# Mutating a nanobody against a Flavobacterium protein

The target was a T9SS type A sorting domain-containing protein from Flavobacterium, possibly a single domain of it.

Target sequence: MSFDVQVAIALSPNPSNGELIKINSNLELDVIELYAVNGQLVQKIEQPTRVGEVYELKNLEKGFYLAKITTGAQSVIKKIIVQ

Starting nanobody, numbered sequentially: EVQLLESGGGLVQPGGSLRLSCAASGRTSNIYYTAWFRQAPGKERELVSEIILGNMISYADSVKGRFTISRDNSKNTLYLQMNSLKPEDTAVYYCNAEGVEGLLLLDYWGQGTLVTVSS

All structures and binding effects here were computed, not measured.

## Candidate 1: Y32W/L103V/L105F

The binder's Tyr32 rested on target Phe64 and Leu66, Leu103 on Gly63, Ile81 and Gln83, and Leu105 on Phe64. These substitutions were predicted to reduce affinity. No reliable pose emerged, leaving the cause unclear, and the starting design remained the parent.

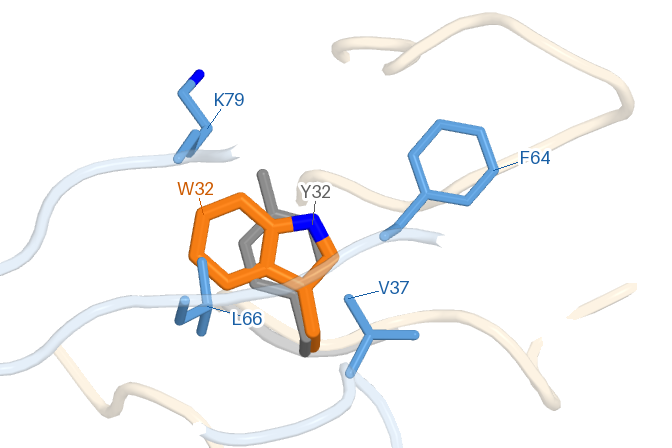
Y32W, with the old side chain gray, the new one orange, and target Val37, Phe64, Leu66 and Lys79 blue. In every panel, a dashed line is a polar contact in that particular model; the description keeps to bonds found in a majority of the models.

## Candidate 2: Y32Q/I52M/E98D

Besides Tyr32, this changed Ile52, which touched target Ile77, and Glu98, which formed a salt bridge with target Lys79. As I read the prediction, it was a non-event for binding, and the parent stayed. However, the binder docked differently: Gln32 hydrogen-bonded to the target's Ile9 backbone, Met52 grazed Ser12, Lys22 and Asn24, and Asp98 paired with Lys78. The result therefore said little about the original site.

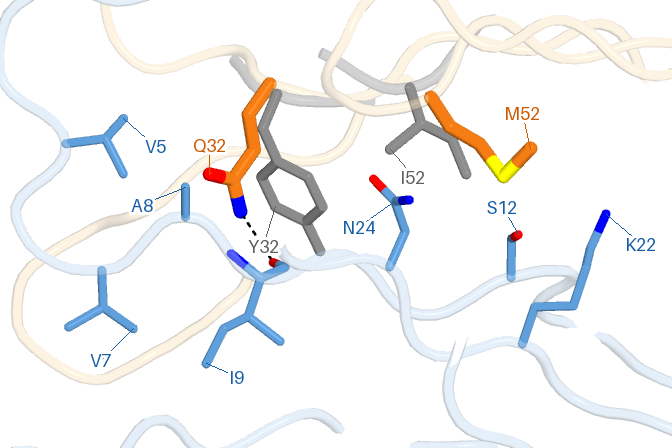
Y32Q and I52M, with the old binder overlaid on the new pose, near target Ile9, Ser12, Lys22 and Asn24.

## Candidate 3: M56F/E98A/E101Y/L105D

Met56 lay against target Tyr35 and Lys68, Glu98 paired with Lys79, and Leu105 touched Phe64, while Glu101 had no stable contact. With these mutations applied, predicted binding fell sharply, and they were dropped. No dependable pose was found. Removing a salt bridge while placing a charge beside an aromatic ring may have been costly.

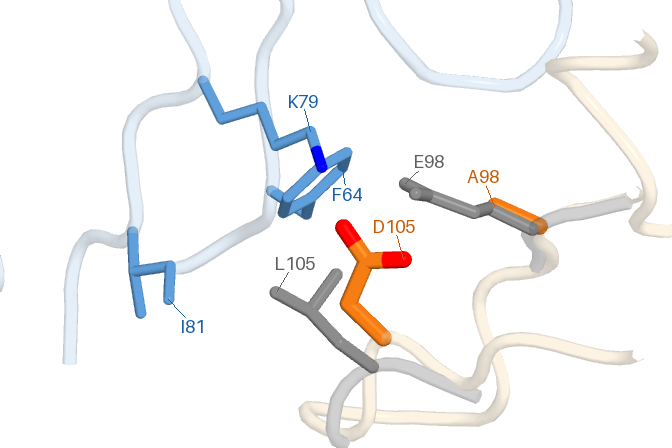
L105D and E98A, overlaid on the earlier pose, with target Phe64, Lys79 and Ile81.

## Candidate 4: T34S/M56F/G102K/L105I

Thr34 and Gly102 had no lasting target contacts; Met56 touched target Tyr35 and Lys68, and Leu105 touched Phe64. The substitutions enhanced predicted affinity, and this became the parent.

Phe56 kept methionine's partners and added target Ile77, Ile105 stayed on Phe64, and Ser34 and Lys102 remained unengaged. Binder Tyr32 also reached Lys79, and Leu103 reached Lys62 and Phe64. A broad ring plausibly covered more nonpolar surface at position 56, but its contribution was not isolated.

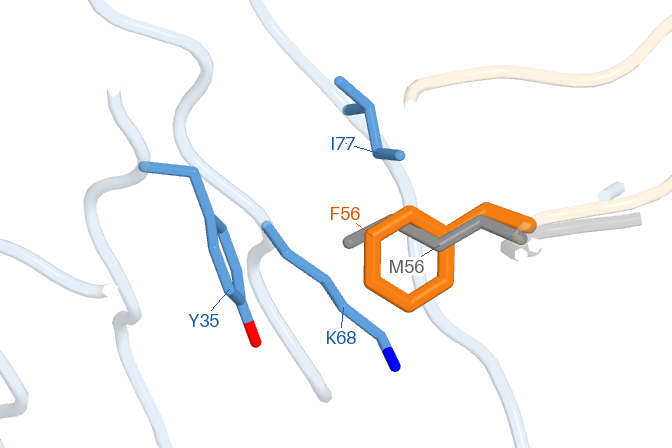
M56F beside target Tyr35, Lys68 and Ile77.

## Candidate 5: N55R

Asn55, in CDR2, made no steady contact with the target. The way I see it, N55R was a predicted gain for binding, and it was carried forward. Arg55 lay against target Tyr35 and hydrogen-bonded to it. Arginine's length and flat, hydrogen-donating tip probably let it reach a surface that asparagine could not.

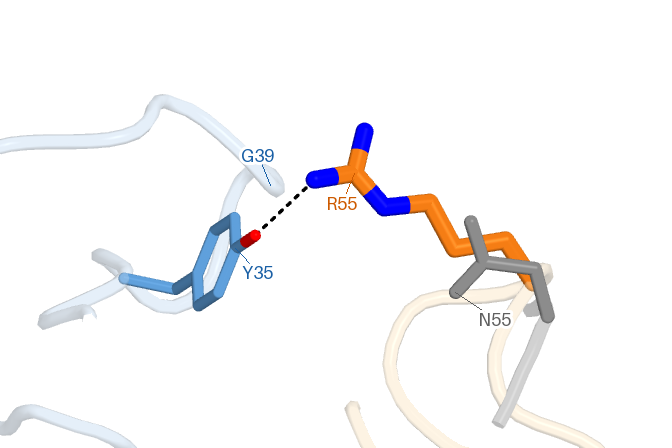
N55R with target Tyr35 and Gly39.

## Candidate 6: I105L

Ile105, in CDR3, sat on target Phe64. When leucine was restored, modelled binding stayed flat, so the parent kept isoleucine. Leu105 touched Phe64 and Lys79. Either hydrophobic isomer apparently served, suggesting that candidate 4 owed its gain to other mutations.

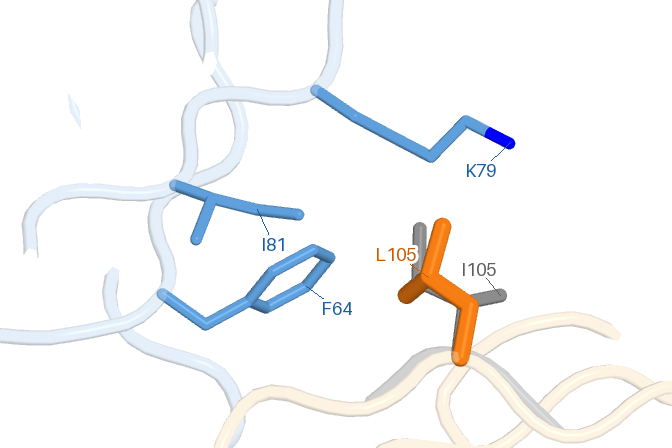
I105L beside target Phe64, Lys79 and Ile81.

## Candidate 7: V100D

Val100, also in CDR3, contacted target Val37 and Phe64. The V100D substitution greatly reduced predicted affinity and was discarded. Asp100 still touched Phe64 but lost Val37, and binder Leu103 lost Gln83. The likely problem was stripping water from a carboxylate against nonpolar residues that offered no compensating charge.

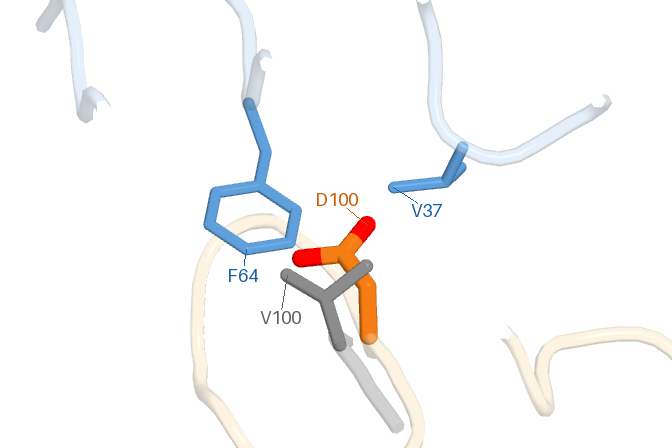
V100D beside target Val37 and Phe64.

## Candidate 8: N30G/S34M/I105D

Asn30 brushed target Val37, Ser34 had no stable contact, and Ile105 rested on Phe64. To my eye, the prediction was a heavy loss for binding, and the parent stood.

Contacts at positions 30 and 34 were unchanged. Asp105 touched Phe64 and formed a salt bridge with target Lys79, while binder Arg55 lost its hydrogen bond to Tyr35. The new ion pair may not have repaid the cost of a charge beside Phe64, though the other mutations could also have hurt.

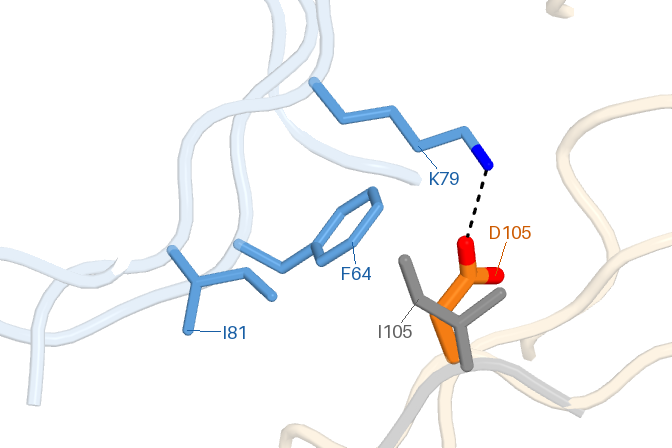
I105D with target Phe64, Lys79 and Ile81.

## Candidate 9: F56Y/L103V/I105V

Phe56 contacted target Tyr35, Lys68 and Ile77; Leu103 contacted Gly63, Phe64 and Gln83; and Ile105 contacted Phe64. Once these mutations were made, computed binding dropped steeply, and none was kept. There was no trustworthy pose. Shortening both CDR3 side chains might have loosened their fit, but the added hydroxyl at position 56 could not be excluded.

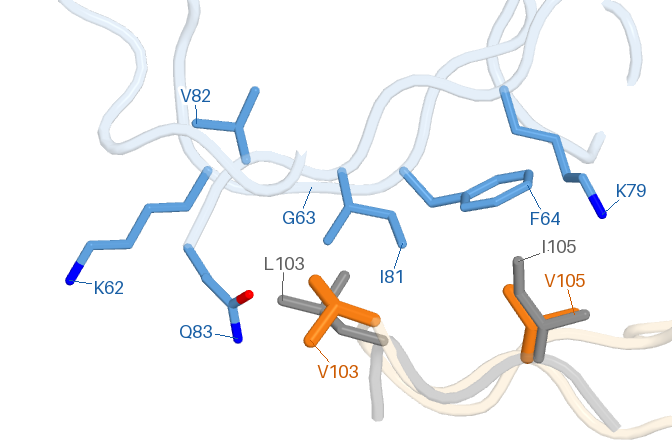
L103V and I105V near target Gly63, Phe64, Ile81 and Gln83.

## Candidate 10: Y33A/S58G/Y59H

None of Tyr33 in CDR1 or Ser58 and Tyr59 in CDR2 touched the target consistently. The substitutions were predicted to enhance affinity, giving a new parent.

Gly58 and His59 only grazed target Met1, and Ala33 made no steady contact. Binder Arg55 left Tyr35 and in this design hydrogen-bonded to the target's Gly39 backbone. These contacts did not explain the gain; smaller side chains may have let the loops settle differently.

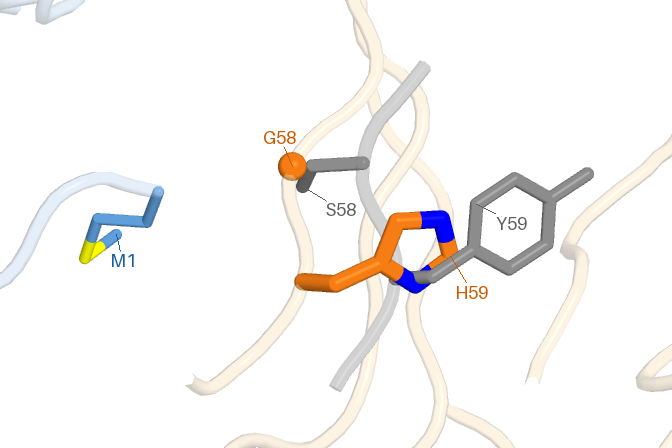
S58G and Y59H near target Met1.

## Candidate 11: G58N/H59Y/I105D

Gly58 and His59 skimmed target Met1, and Ile105 by now lay against Phe64, Lys79 and Ile81. I read this combination as a predicted loss for binding, and it was set aside.

Asn58 and Tyr59 no longer met Met1. Asp105 kept Phe64 and formed a salt bridge with Lys79 but gave up Ile81, while binder Tyr32 lost Lys79. Every candidate carrying Asp105 had fared worse, which suggested a nonpolar preference, although it was never tested alone.

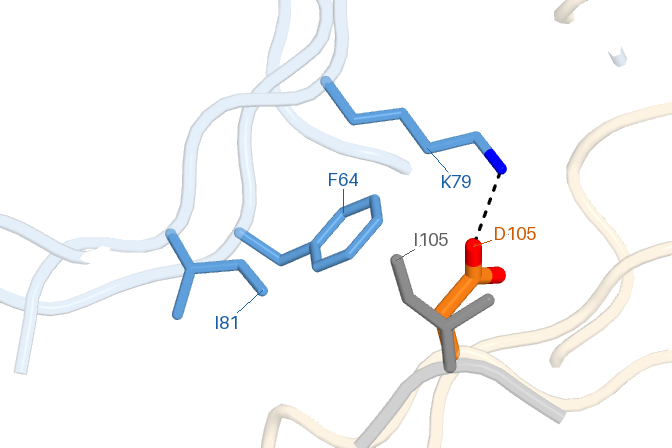
I105D beside target Phe64, Lys79 and Ile81.

## Candidate 12: E50Y

Glu50, in CDR2, lay against target Met1. With E50Y applied, predicted binding went down, so glutamate stayed. Tyr50 held no steady contact, and Met1 instead touched the binder's Ala35 and Glu98. The bulky ring may have displaced the target's N-terminus to a less favorable position.

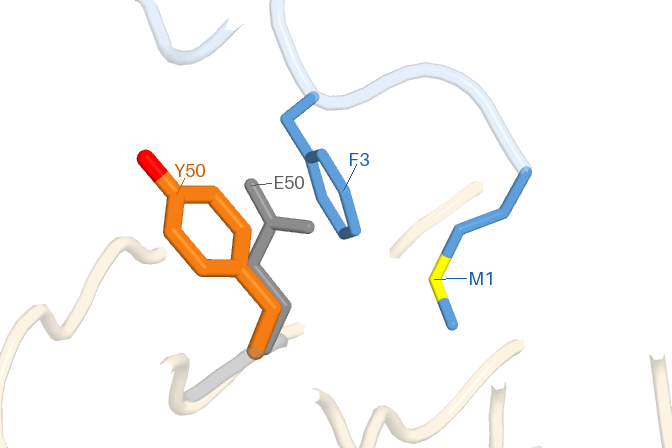
E50Y near target Met1 and Phe3.

## Candidate 13: L104K

Leu104 had no persistent target contact, despite lying between binder residues that did. The L104K substitution was neutral with respect to predicted affinity and was not adopted. Lys104 was equally unengaged, so this position probably faced solvent, where a charge costs little.

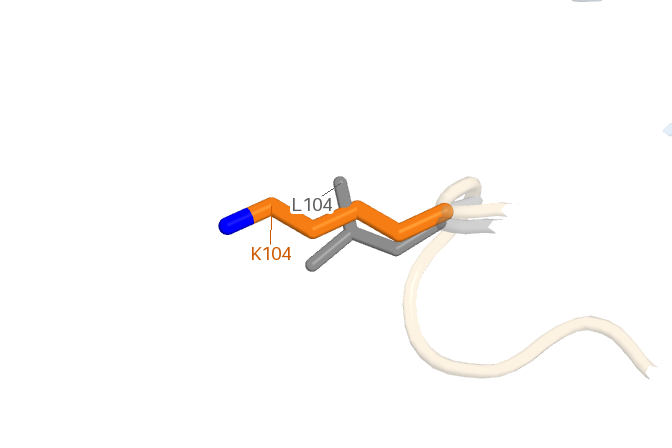
L104K, with no target residue near enough to draw.

## Candidate 14: E50S/R55Y/E98W

Glu50 touched target Met1, Arg55 bonded to the Gly39 backbone, and Glu98 paired with Lys79. As I see it, the modelled result was a large loss for binding, and the parent was retained. No convincing pose formed. Tryptophan could not replace the salt bridge, and tyrosine may not have reproduced the backbone bond, but their effects were inseparable from that of E50S.

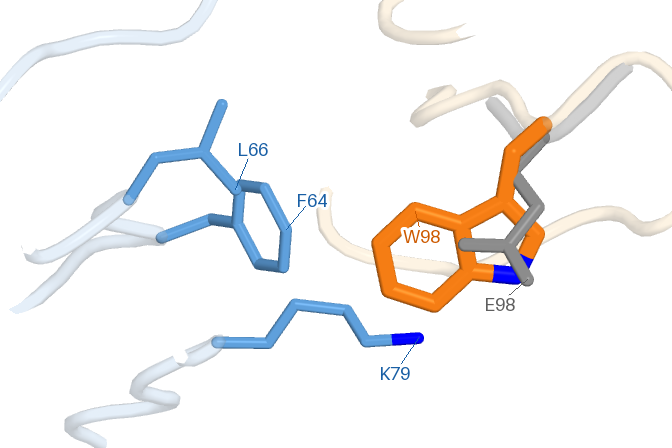
E98W, overlaid on the earlier pose, with target Phe64, Leu66 and Lys79.

## Candidate 15: R55T/E98R/L103F

Arg55 and Glu98 held the same links to target Gly39 and Lys79, while Leu103 spanned Lys62, Gly63, Phe64, Ile81 and Gln83. When all three were replaced, predicted binding fell a long way, and the parent stayed.

Thr55 and Arg98 made no stable contacts, Phe103 lost Lys62 and Phe64, and binder Tyr32 lost Lys79. Charge reversal facing Lys79 probably contributed, as might threonine's short reach and a poorly fitting ring at position 103.

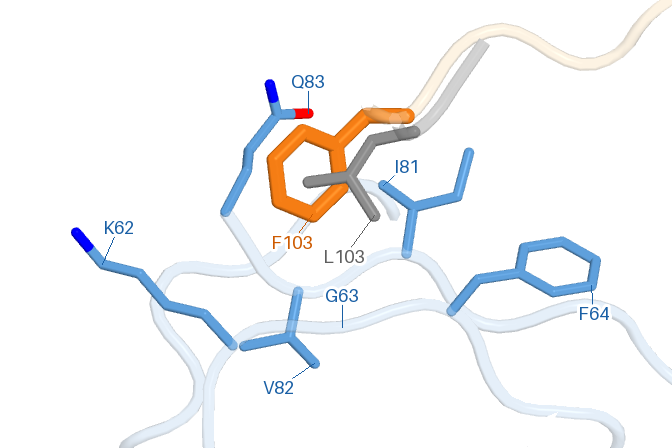
L103F with target Lys62, Gly63, Phe64, Ile81 and Gln83.

## Candidate 16: E101D/L104K/I105L

Glu101 and Leu104 had no steady partners, whereas Ile105 touched target Phe64, Lys79 and Ile81. These substitutions left predicted affinity about the same and were not kept. Asp101 and Lys104 stayed off the target, and Leu105 retained Phe64 and Ile81, apparently preserving the packing that mattered.

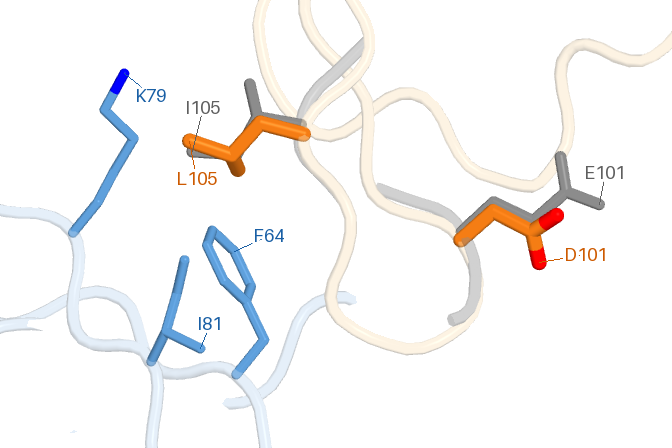
I105L and E101D, with target Phe64, Lys79 and Ile81.

## Candidate 17: L106Y

Leu106, late in CDR3, made no lasting target contact. I took L106Y to be a non-event for predicted binding, and the parent was unchanged. Tyr106 found no partner either, probably because it lay outside the interface.

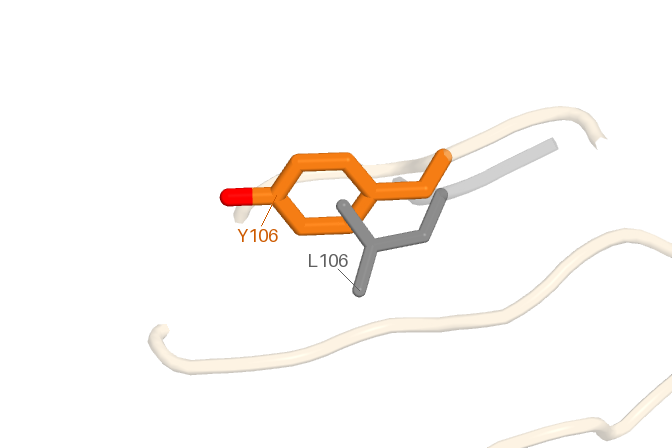
L106Y, with no target residue within drawing range.

## What the predictions favored

Candidate 10 was the best design. It carried Y33A/T34S/N55R/M56F/S58G/Y59H/G102K/L105I, had a confidently modelled interface, and was predicted to bind far better than the start.

Final sequence: EVQLLESGGGLVQPGGSLRLSCAASGRTSNIYASAWFRQAPGKERELVSEIILGRFIGHADSVKGRFTISRDNSKNTLYLQMNSLKPEDTAVYYCNAEGVEKLLILDYWGQGTLVTVSS

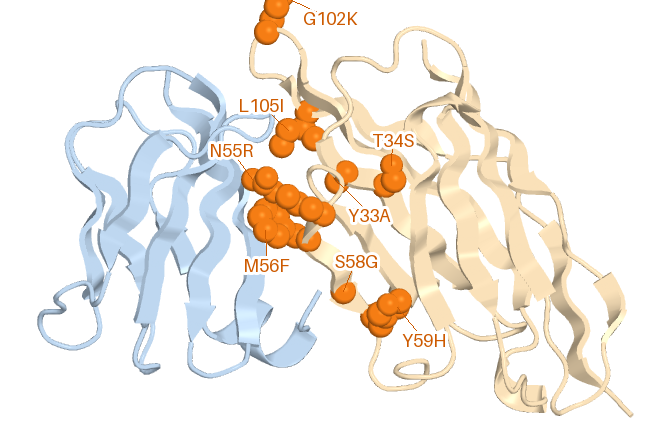
The final complex, with the target pale blue, the binder pale orange and side chains differing from the start as orange spheres.

The predictions favored nonpolar cover for the target's strand surface around Phe64, Leu66 and Ile81. The binder supplied it with aromatic Tyr32 and aliphatic Val100, Leu103 and Ile105, with leucine equally acceptable at 105. Alongside, binder Ile52, Leu53 and Phe56 covered the stretch including target Tyr35, Val37, Lys68 and Ile77. Binder Glu50 met target Met1, and framework residues Leu47 and Ala60 met Phe3.

Among polar residues, the predictions favored arginine at binder position 55, within hydrogen-bonding reach of target Tyr35 or Gly39, and an acid at 98 facing target Lys79, though the latter was never tested alone. Binder positions 101, 104 and 106 tolerated the changes described in candidates 13, 16 and 17.

The clearest things to avoid were aspartate at binder position 100 and tyrosine at 50. Evidence from combined mutations also argued against aspartate at 105, valine or phenylalanine at 103, and removing the negative charge at 98.